The target is a PPOX class F420-dependent oxidoreductase from Actinomycetes: MANDGTTGGTGSTLDRLSAGSYLLVTTYRRDGSAVPTPVWVVRDGDALGVWTVADSGKVKRIRNRADVQVAPCDVRGGRKGDDVPGTAELLDPAATEHYRALLARKYGLLGRLTLLGSRLRRGRQGTVGIRITLREGSASG

The starting antibody Fv, with heavy (HC) and light (LC) chains each numbered sequentially: VH: QVQLQESGPGLVKPSQTLSLTCSFSGFSLATSGVMAGWIRQPSGKGLEWLAYIDYDDVKYYNPSLKSRLTISKDTSKNQVSLKITSVTAADTAVYFCARVVGLRIDYWGQGTLVTVSS VL: DIQMTQSTSSLSASVGDRVTITCRASQRISNNLAWYQQKPGKAVKLLIYYASNLASGVPSRFSGSGSGTDYTLTISSLQQEDFATYFCQQTSQNSVTFGQGTKLEIK

Predicted complex (target, then binder):
């Protein structure tokens, strides 16, 4: 009894990528070598939201090269699906605060404690939101 | 020096409401990033989380007890309070207040015994 | 919800011994695990957080390790003041849960 589970468009891909807790975000060094990192993910309208340490390697790599690959993953970065190309944008402080609110809603007590603990260690400016817009290249009609 | 001091009734009759207060010193409950809350321990048994409240008044409750719990904070008095309605003998325990930072309780009160007995 | 199990409820050891106390999660957790020491008549004390970080003021003979479902607290050379009950703790989306405790008795 097969179900025709046709998925289409960027919306269903975003749903799949944000359904779980973790997104594997692959960023690239100047020499092109890949650096995959598992991060918490939220849905942000037509994009994916990620929150991370502002002074981190992934942020430096995104400043240099904004194209990324994303995949659903487990907490250790084990892929649960195929990579999807995307473009990463580092957010200003106001937009980053919106992502903190989204994370607190999605992850409950664990999320709230994690966000508050990071604020105590790093301050509010020590973390940054990243908006990832998908570049699904297949527009085949 | 961070200090936490519980205050409670000692003895409560079944079906009544148990009220607890914790006074904090050495830091302010308004401190960004800090939570406070309550843990209990029945005699000879393990620890059970009850509730947390953060500096911004966001509240979290143990789901199995949520319908009977109310946590509140008075920042001007630097106090956190807990109410437990409709108590039974199962609510007899030592009650600890706690300061929470990140994913850990970094300071505990000494605890106050509450006995539920007719 | 996630249950934390400390399979050993009581453990006897001598001063100078290396002691290991274990804690198992009912499912994989991140390193959001803490260890606490409870002595009669004293406030509960944080020992280890994030599975392996030593809390301020805690002697270096205490260490924590583990990942996934299995976590350990180790006391490398037991001292007279270490007799106590030890609890592990984790945080999930919905709750905070503790192990049942392991009472360490020193002869």

Every structure and binding effect described here is a computational prediction rather than a measurement.

## Candidate 1

Which is predicted to bind more tightly, LC S30G or the starting design?

The starting design. LC Ser30 only grazes target Val75, yet with glycine the complex cannot be modelled reliably. So faint a contact explains little; added loop flexibility may matter.

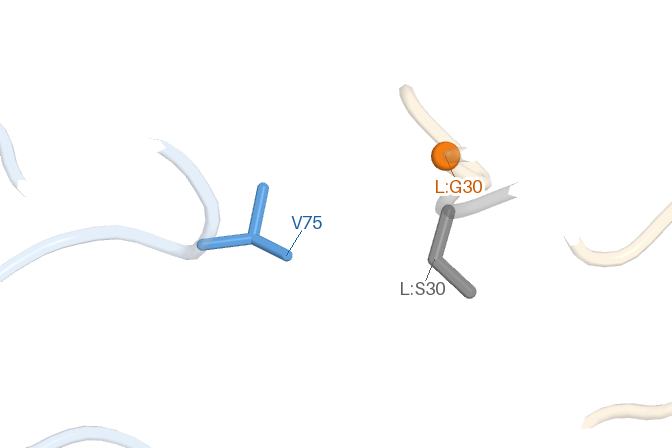
LC S30G overlaid on the earlier pose near target Val75, with the old side chain gray, the new residue orange and the target blue. In every panel, a dashed line is a polar contact in that particular model; a bond that most other predictions lack is treated as absent in the text.

## Candidate 2

Does HC Y55D make the binder stick better?

No, predicted binding worsens. HC Tyr55 rests against target Leu116 and hydrogen-bonds to target Arg119. Aspartate yields no dependable pose: its charge could suit arginine, but it probably cannot replace the ring's reach and packing.

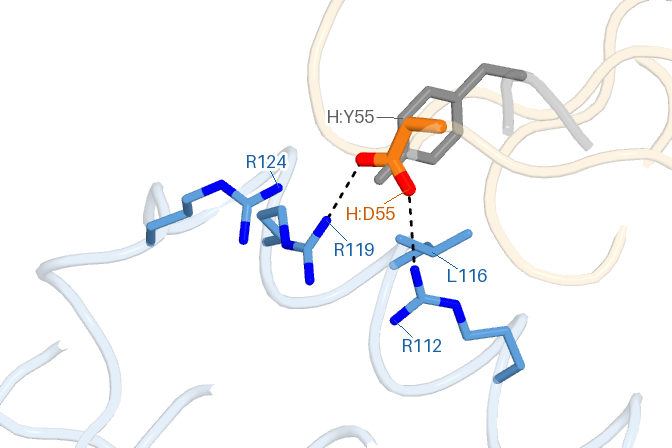
HC Y55D with target Arg112, Leu116, Arg119 and Arg124.

## Candidate 3

Would HC M35Y be a gain or a loss?

A predicted loss. HC Met35 nestles among target Leu109, Arg112, Leu113 and Leu116. Tyrosine leaves the binding mode uncertain, perhaps because a rigid ring cannot follow this helical surface as flexible methionine does.

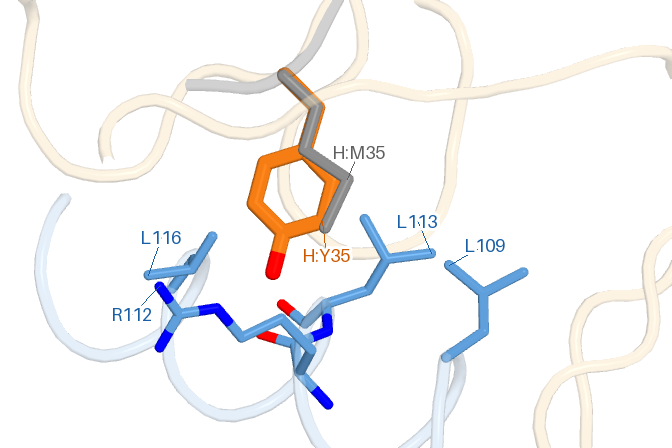
HC M35Y overlaid on the earlier pose, with target Leu109, Arg112, Leu113 and Leu116.

## Candidate 4

Which binds more tightly, LC T91V or the starting design?

LC T91V, by a wide predicted margin, and it is carried forward. Threonine lies against target Leu109 and Leu110; valine keeps both and adds Leu113. Exchanging a hydroxyl for a methyl likely suits these nonpolar neighbours with little change in size. Elsewhere, LC Arg28 now leans on target Arg76.

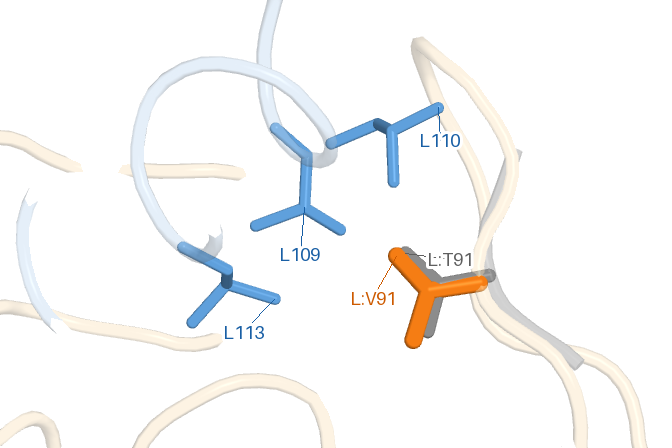
LC T91V with target Leu109, Leu110 and Leu113.

## Candidate 5

Does LC V91I strengthen binding?

No, predicted binding falls sharply. Valine fits against target Leu109, Leu110 and Leu113, whereas isoleucine gives no trustworthy pose. Together with threonine, this suggests a nonpolar site with little room for an extra carbon.

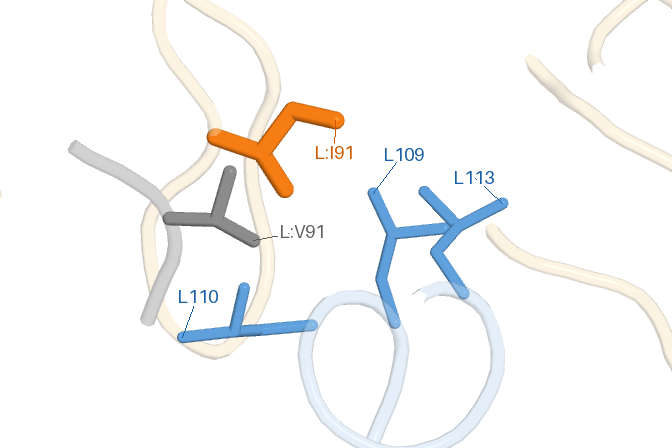
LC V91I with target Leu109, Leu110 and Leu113.

## Candidate 6

Are HC S32Y, D56K and Y60H together a gain or a loss?

A large predicted loss, with no settled pose. Beforehand, HC Ser32 hydrogen-bonds to target Arg119, HC Asp56 brushes target Arg112, and HC Tyr60 covers target Leu109 and Arg112. Lysine may repel that arginine, but no single replacement can be blamed.

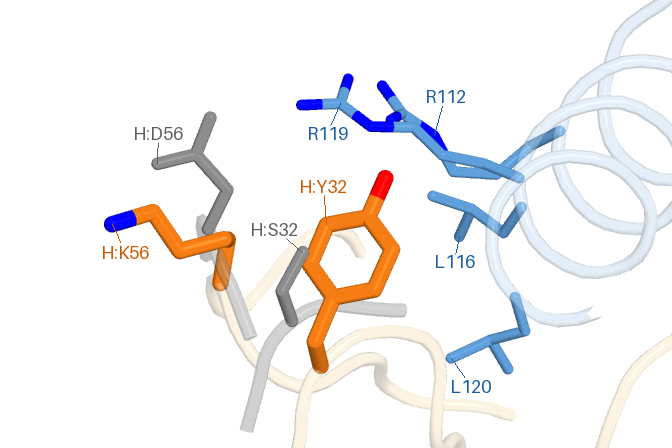
HC S32Y and D56K with target Arg112, Leu116, Arg119 and Leu120.

## Candidate 7

Compare HC V58I, HC G102A and LC N32D together with the best design so far: which binds more tightly?

The best design so far is predicted to bind much more tightly. The original contacts are all marginal: HC Val58 with target Arg112, HC Gly102 with target Leu113 and Gly117, and LC Asn32 with target Leu110. The candidate cannot be placed reliably. A charge beside leucine may be costly, though the effects are not separated.

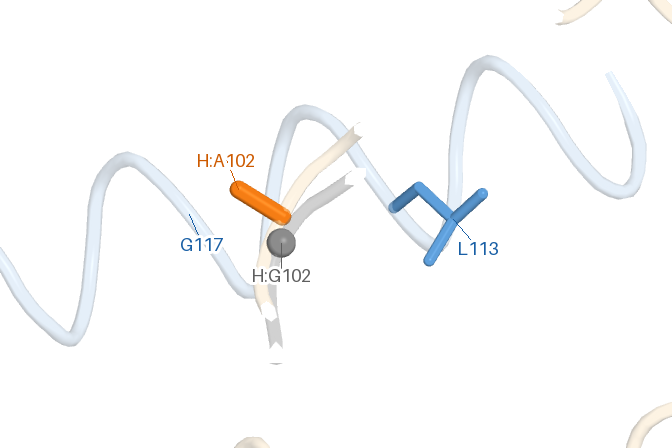
HC G102A with target Leu113 and Gly117.

## Candidate 8

Does HC G33D help the binder hold the target?

Yes, predicted binding improves, and the replacement is kept. Glycine only skims target Leu116 and Leu120, while aspartate lies against target Arg119 and forms a salt bridge, a plausible source of the gain. HC Ser32 loses its hydrogen bond to that arginine. Meanwhile HC Tyr52 meets target Leu109, HC Val100 meets target Leu113, and HC Asp56 pairs with target Arg112.

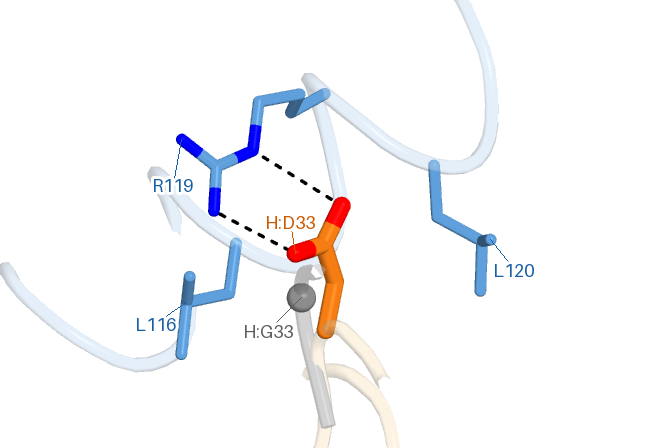
HC G33D with target Leu116, Arg119 and Leu120.

## Candidate 9

Would HC G102D be a gain or a loss?

Neither, as computed, so glycine stays. Where glycine hardly reaches target Leu113 and Gly117, aspartate packs against Gly117 and forms a salt bridge with target Arg121. HC Tyr60 also picks up target Gly108. The cost of stripping water from the charges may cancel the benefit.

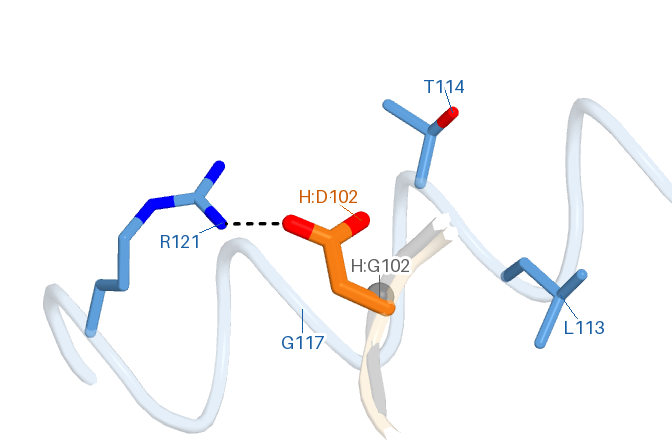
HC G102D with target Leu113, Thr114, Gly117 and Arg121.

## Candidate 10

Which binds more tightly, HC G102E with LC I29N and Q93P, or the best design so far?

Neither; the predictions look equivalent, and nothing is adopted. HC Glu102 gains packing with target Gly117 and a salt bridge to target Arg121. LC Asn29 newly grazes target Val75. LC Pro93 keeps glutamine's contacts with target Tyr107 and Leu109 and adds Leu110. Two losses may offset these gains: HC Asp56's salt bridge to target Arg112, and LC Ser92's backbone hydrogen bond to target Leu110.

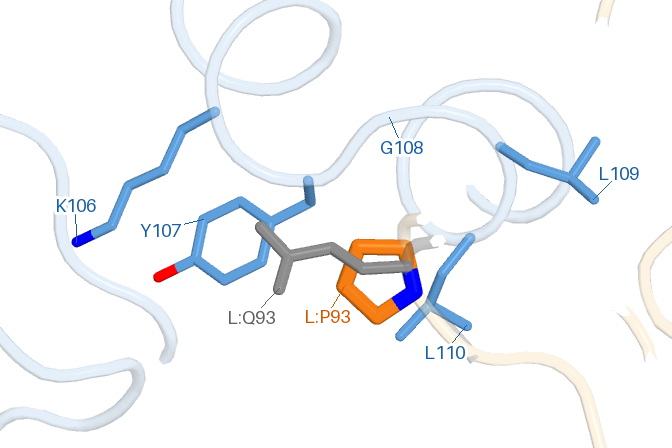
LC Q93P with target Lys106 through Leu110.

## Candidate 11

Does HC D33Q make the binder stick better?

No, predicted binding is far worse. Glutamine still touches target Arg119, but a neutral hydrogen bond replaces the salt bridge. The negative charge therefore seems to be what counts here.

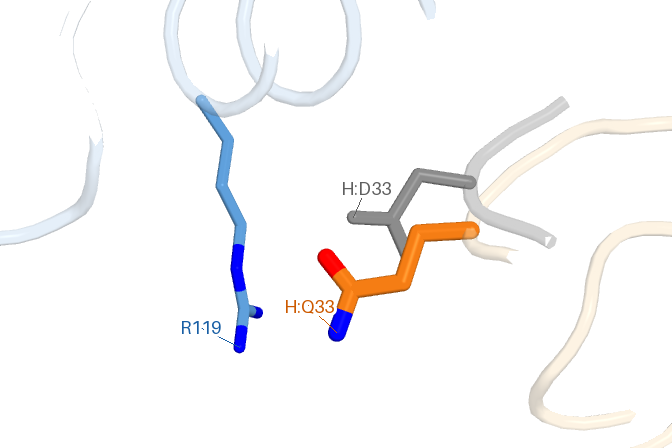
HC D33Q with target Arg119.

## Candidate 12

Do HC Y52R, HC Y55R and LC S92R add up to a gain or a loss?

A heavy predicted loss. Originally, HC Tyr52 contacts target Leu109, HC Tyr55 contacts target Leu116 and Arg119, and LC Ser92 shares a backbone hydrogen bond with target Leu110. No convincing complex emerges afterward, possibly because three added positive charges face an arginine-rich surface.

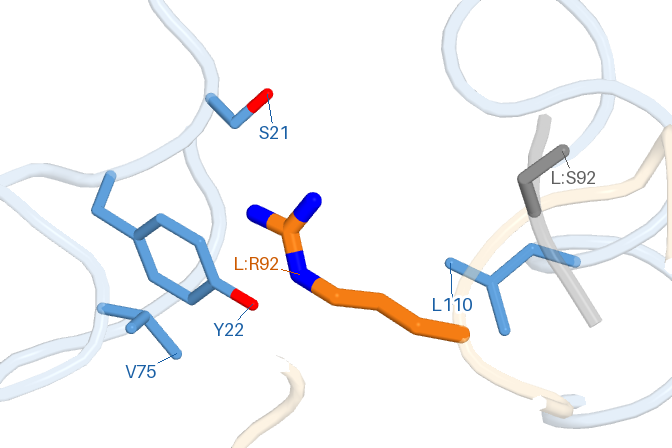
LC S92R overlaid on the earlier pose, with target Ser21, Tyr22, Val75 and Leu110.

## Candidate 13

Compare HC Y60S with the best design so far: which binds more tightly?

The prediction strongly favors the best design so far. Serine hydrogen-bonds to target Arg112 but gives up the ring's packing against it and target Leu109. HC Asp54 and Asp56 lose their salt bridges to that arginine, and HC Val100 leaves target Leu113. New contacts, HC Asp33 with target Leu120 and HC Val58 with target Arg112, do not compensate. The ring may hold the arginine in position for its acidic partners.

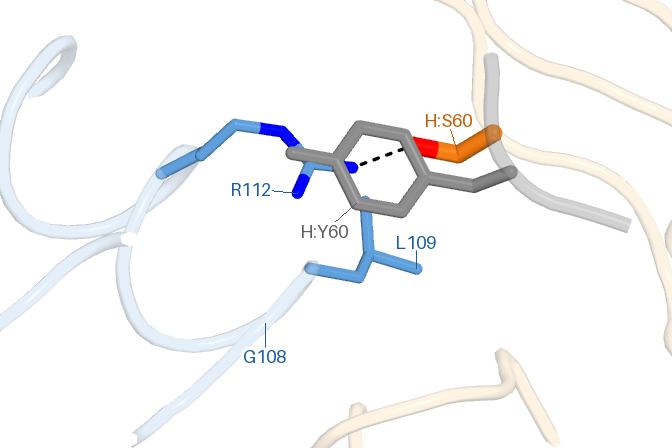
HC Y60S with target Gly108, Leu109 and Arg112.

## Candidate 14

Does combining HC Y52S with LC N32L and S95T improve binding?

No, predicted binding drops steeply, and the pose becomes uncertain. Beforehand, HC Tyr52 presses on target Leu109, while LC Asn32 and Ser95 lightly touch target Leu110 and Leu109, respectively. Removing the ring could leave a gap, but its share of the loss is unknown.

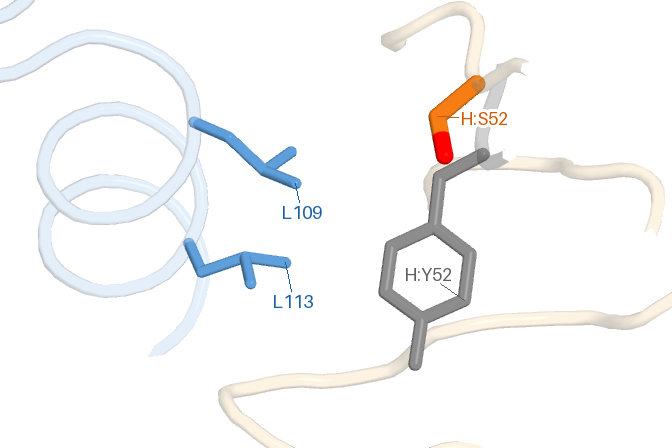
HC Y52S with target Leu109 and Leu113.

## Candidate 15

Is HC V101M a gain or a loss?

A predicted loss. Valine now scarcely reaches target Leu120, and the longer methionine packs against it, so the contacts do not explain the result.

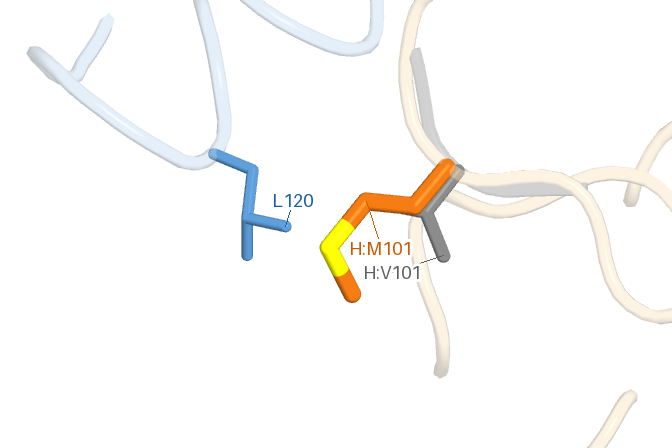
HC V101M with target Leu120.

## Candidate 16

Which binds more tightly, HC G102D with LC S92G and Q93K, or the best design so far?

The candidate is predicted to, and all three replacements are kept. HC Asp102 again meets target Gly117 and pairs with target Arg121. LC Gly92 preserves the backbone hydrogen bond to target Leu110. LC Lys93 retains the contacts with target Tyr107 and Leu109 and adds a hydrogen bond to the backbone of target Lys106.

Elsewhere, HC Ser32's backbone bonds to target Arg119, HC Asp33 reaches target Leu120, and HC Tyr60 reaches target Gly108. HC Tyr55 loses its packing with target Leu116, and HC Asp56 its salt bridge. Since G102D alone is neutral, the LC changes probably contribute, by themselves or in concert with it.

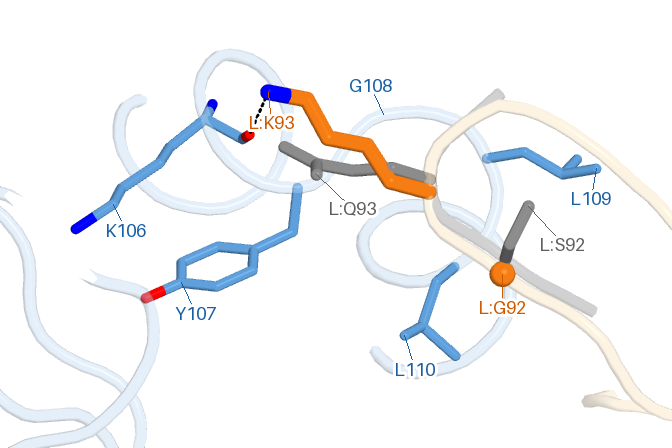
LC Q93K and S92G with target Lys106 through Leu110.

## Candidate 17

Does HC Y52R tighten binding?

No, predicted binding is much weaker. Tyrosine sits against target Leu109, whereas arginine produces no reliable pose. Serine here also belongs to a losing candidate, which is consistent with this leucine preferring a broad, uncharged partner.

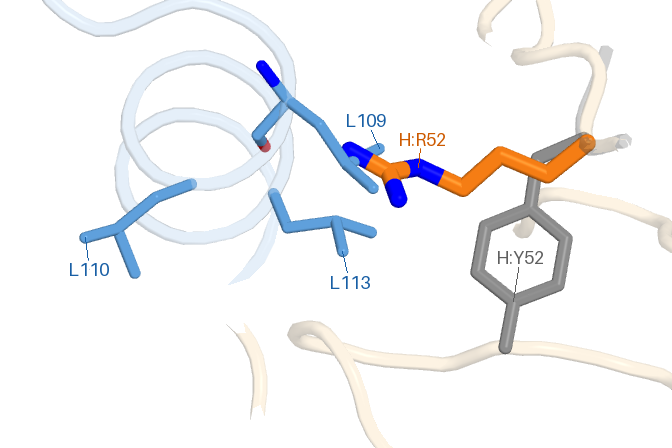
HC Y52R overlaid on the earlier pose, with target Leu109, Leu110 and Leu113.

## What the predictions favor

Candidate 16 is the best overall, with far better predicted binding than the start and a confidently modelled interface. It carries HC G33D and G102D, and LC T91V, S92G and Q93K.

Its sequence is: VH: QVQLQESGPGLVKPSQTLSLTCSFSGFSLATSDVMAGWIRQPSGKGLEWLAYIDYDDVKYYNPSLKSRLTISKDTSKNQVSLKITSVTAADTAVYFCARVVDLRIDYWGQGTLVTVSS VL: DIQMTQSTSSLSASVGDRVTITCRASQRISNNLAWYQQKPGKAVKLLIYYASNLASGVPSRFSGSGSGTDYTLTISSLQQEDFATYFCQQVGKNSVTFGQGTKLEIK

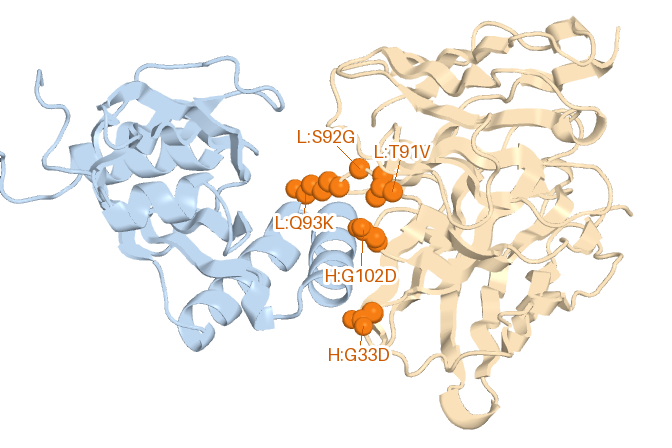
The final complex, with the target pale blue, the binder pale orange and side chains that differ from the start as orange spheres.

The predictions favor a closely fitted nonpolar surface over target Leu109, Leu110, Leu113 and Leu116. It comes from compact LC Val91, flexible HC Met35, aliphatic HC Val100 and Leu103, and aromatic HC Trp49, Tyr52 and Tyr60.

Around this core they favor acids and hydrogen-bond partners: HC Asp54 for target Arg112, and HC Asp33 and Tyr55 for target Arg119. HC Asp102 pairs with target Arg121 but brings no predicted gain alone. LC Gly92 and Lys93 hydrogen-bond to the target backbone at Lys106, Leu109 and Leu110.

They disfavor extra bulk at LC 91, HC 35 and HC 101, glycine at LC 30, removing the interface tyrosines, neutralizing HC Asp33 and, more tentatively, adding positive charge near the target's arginines.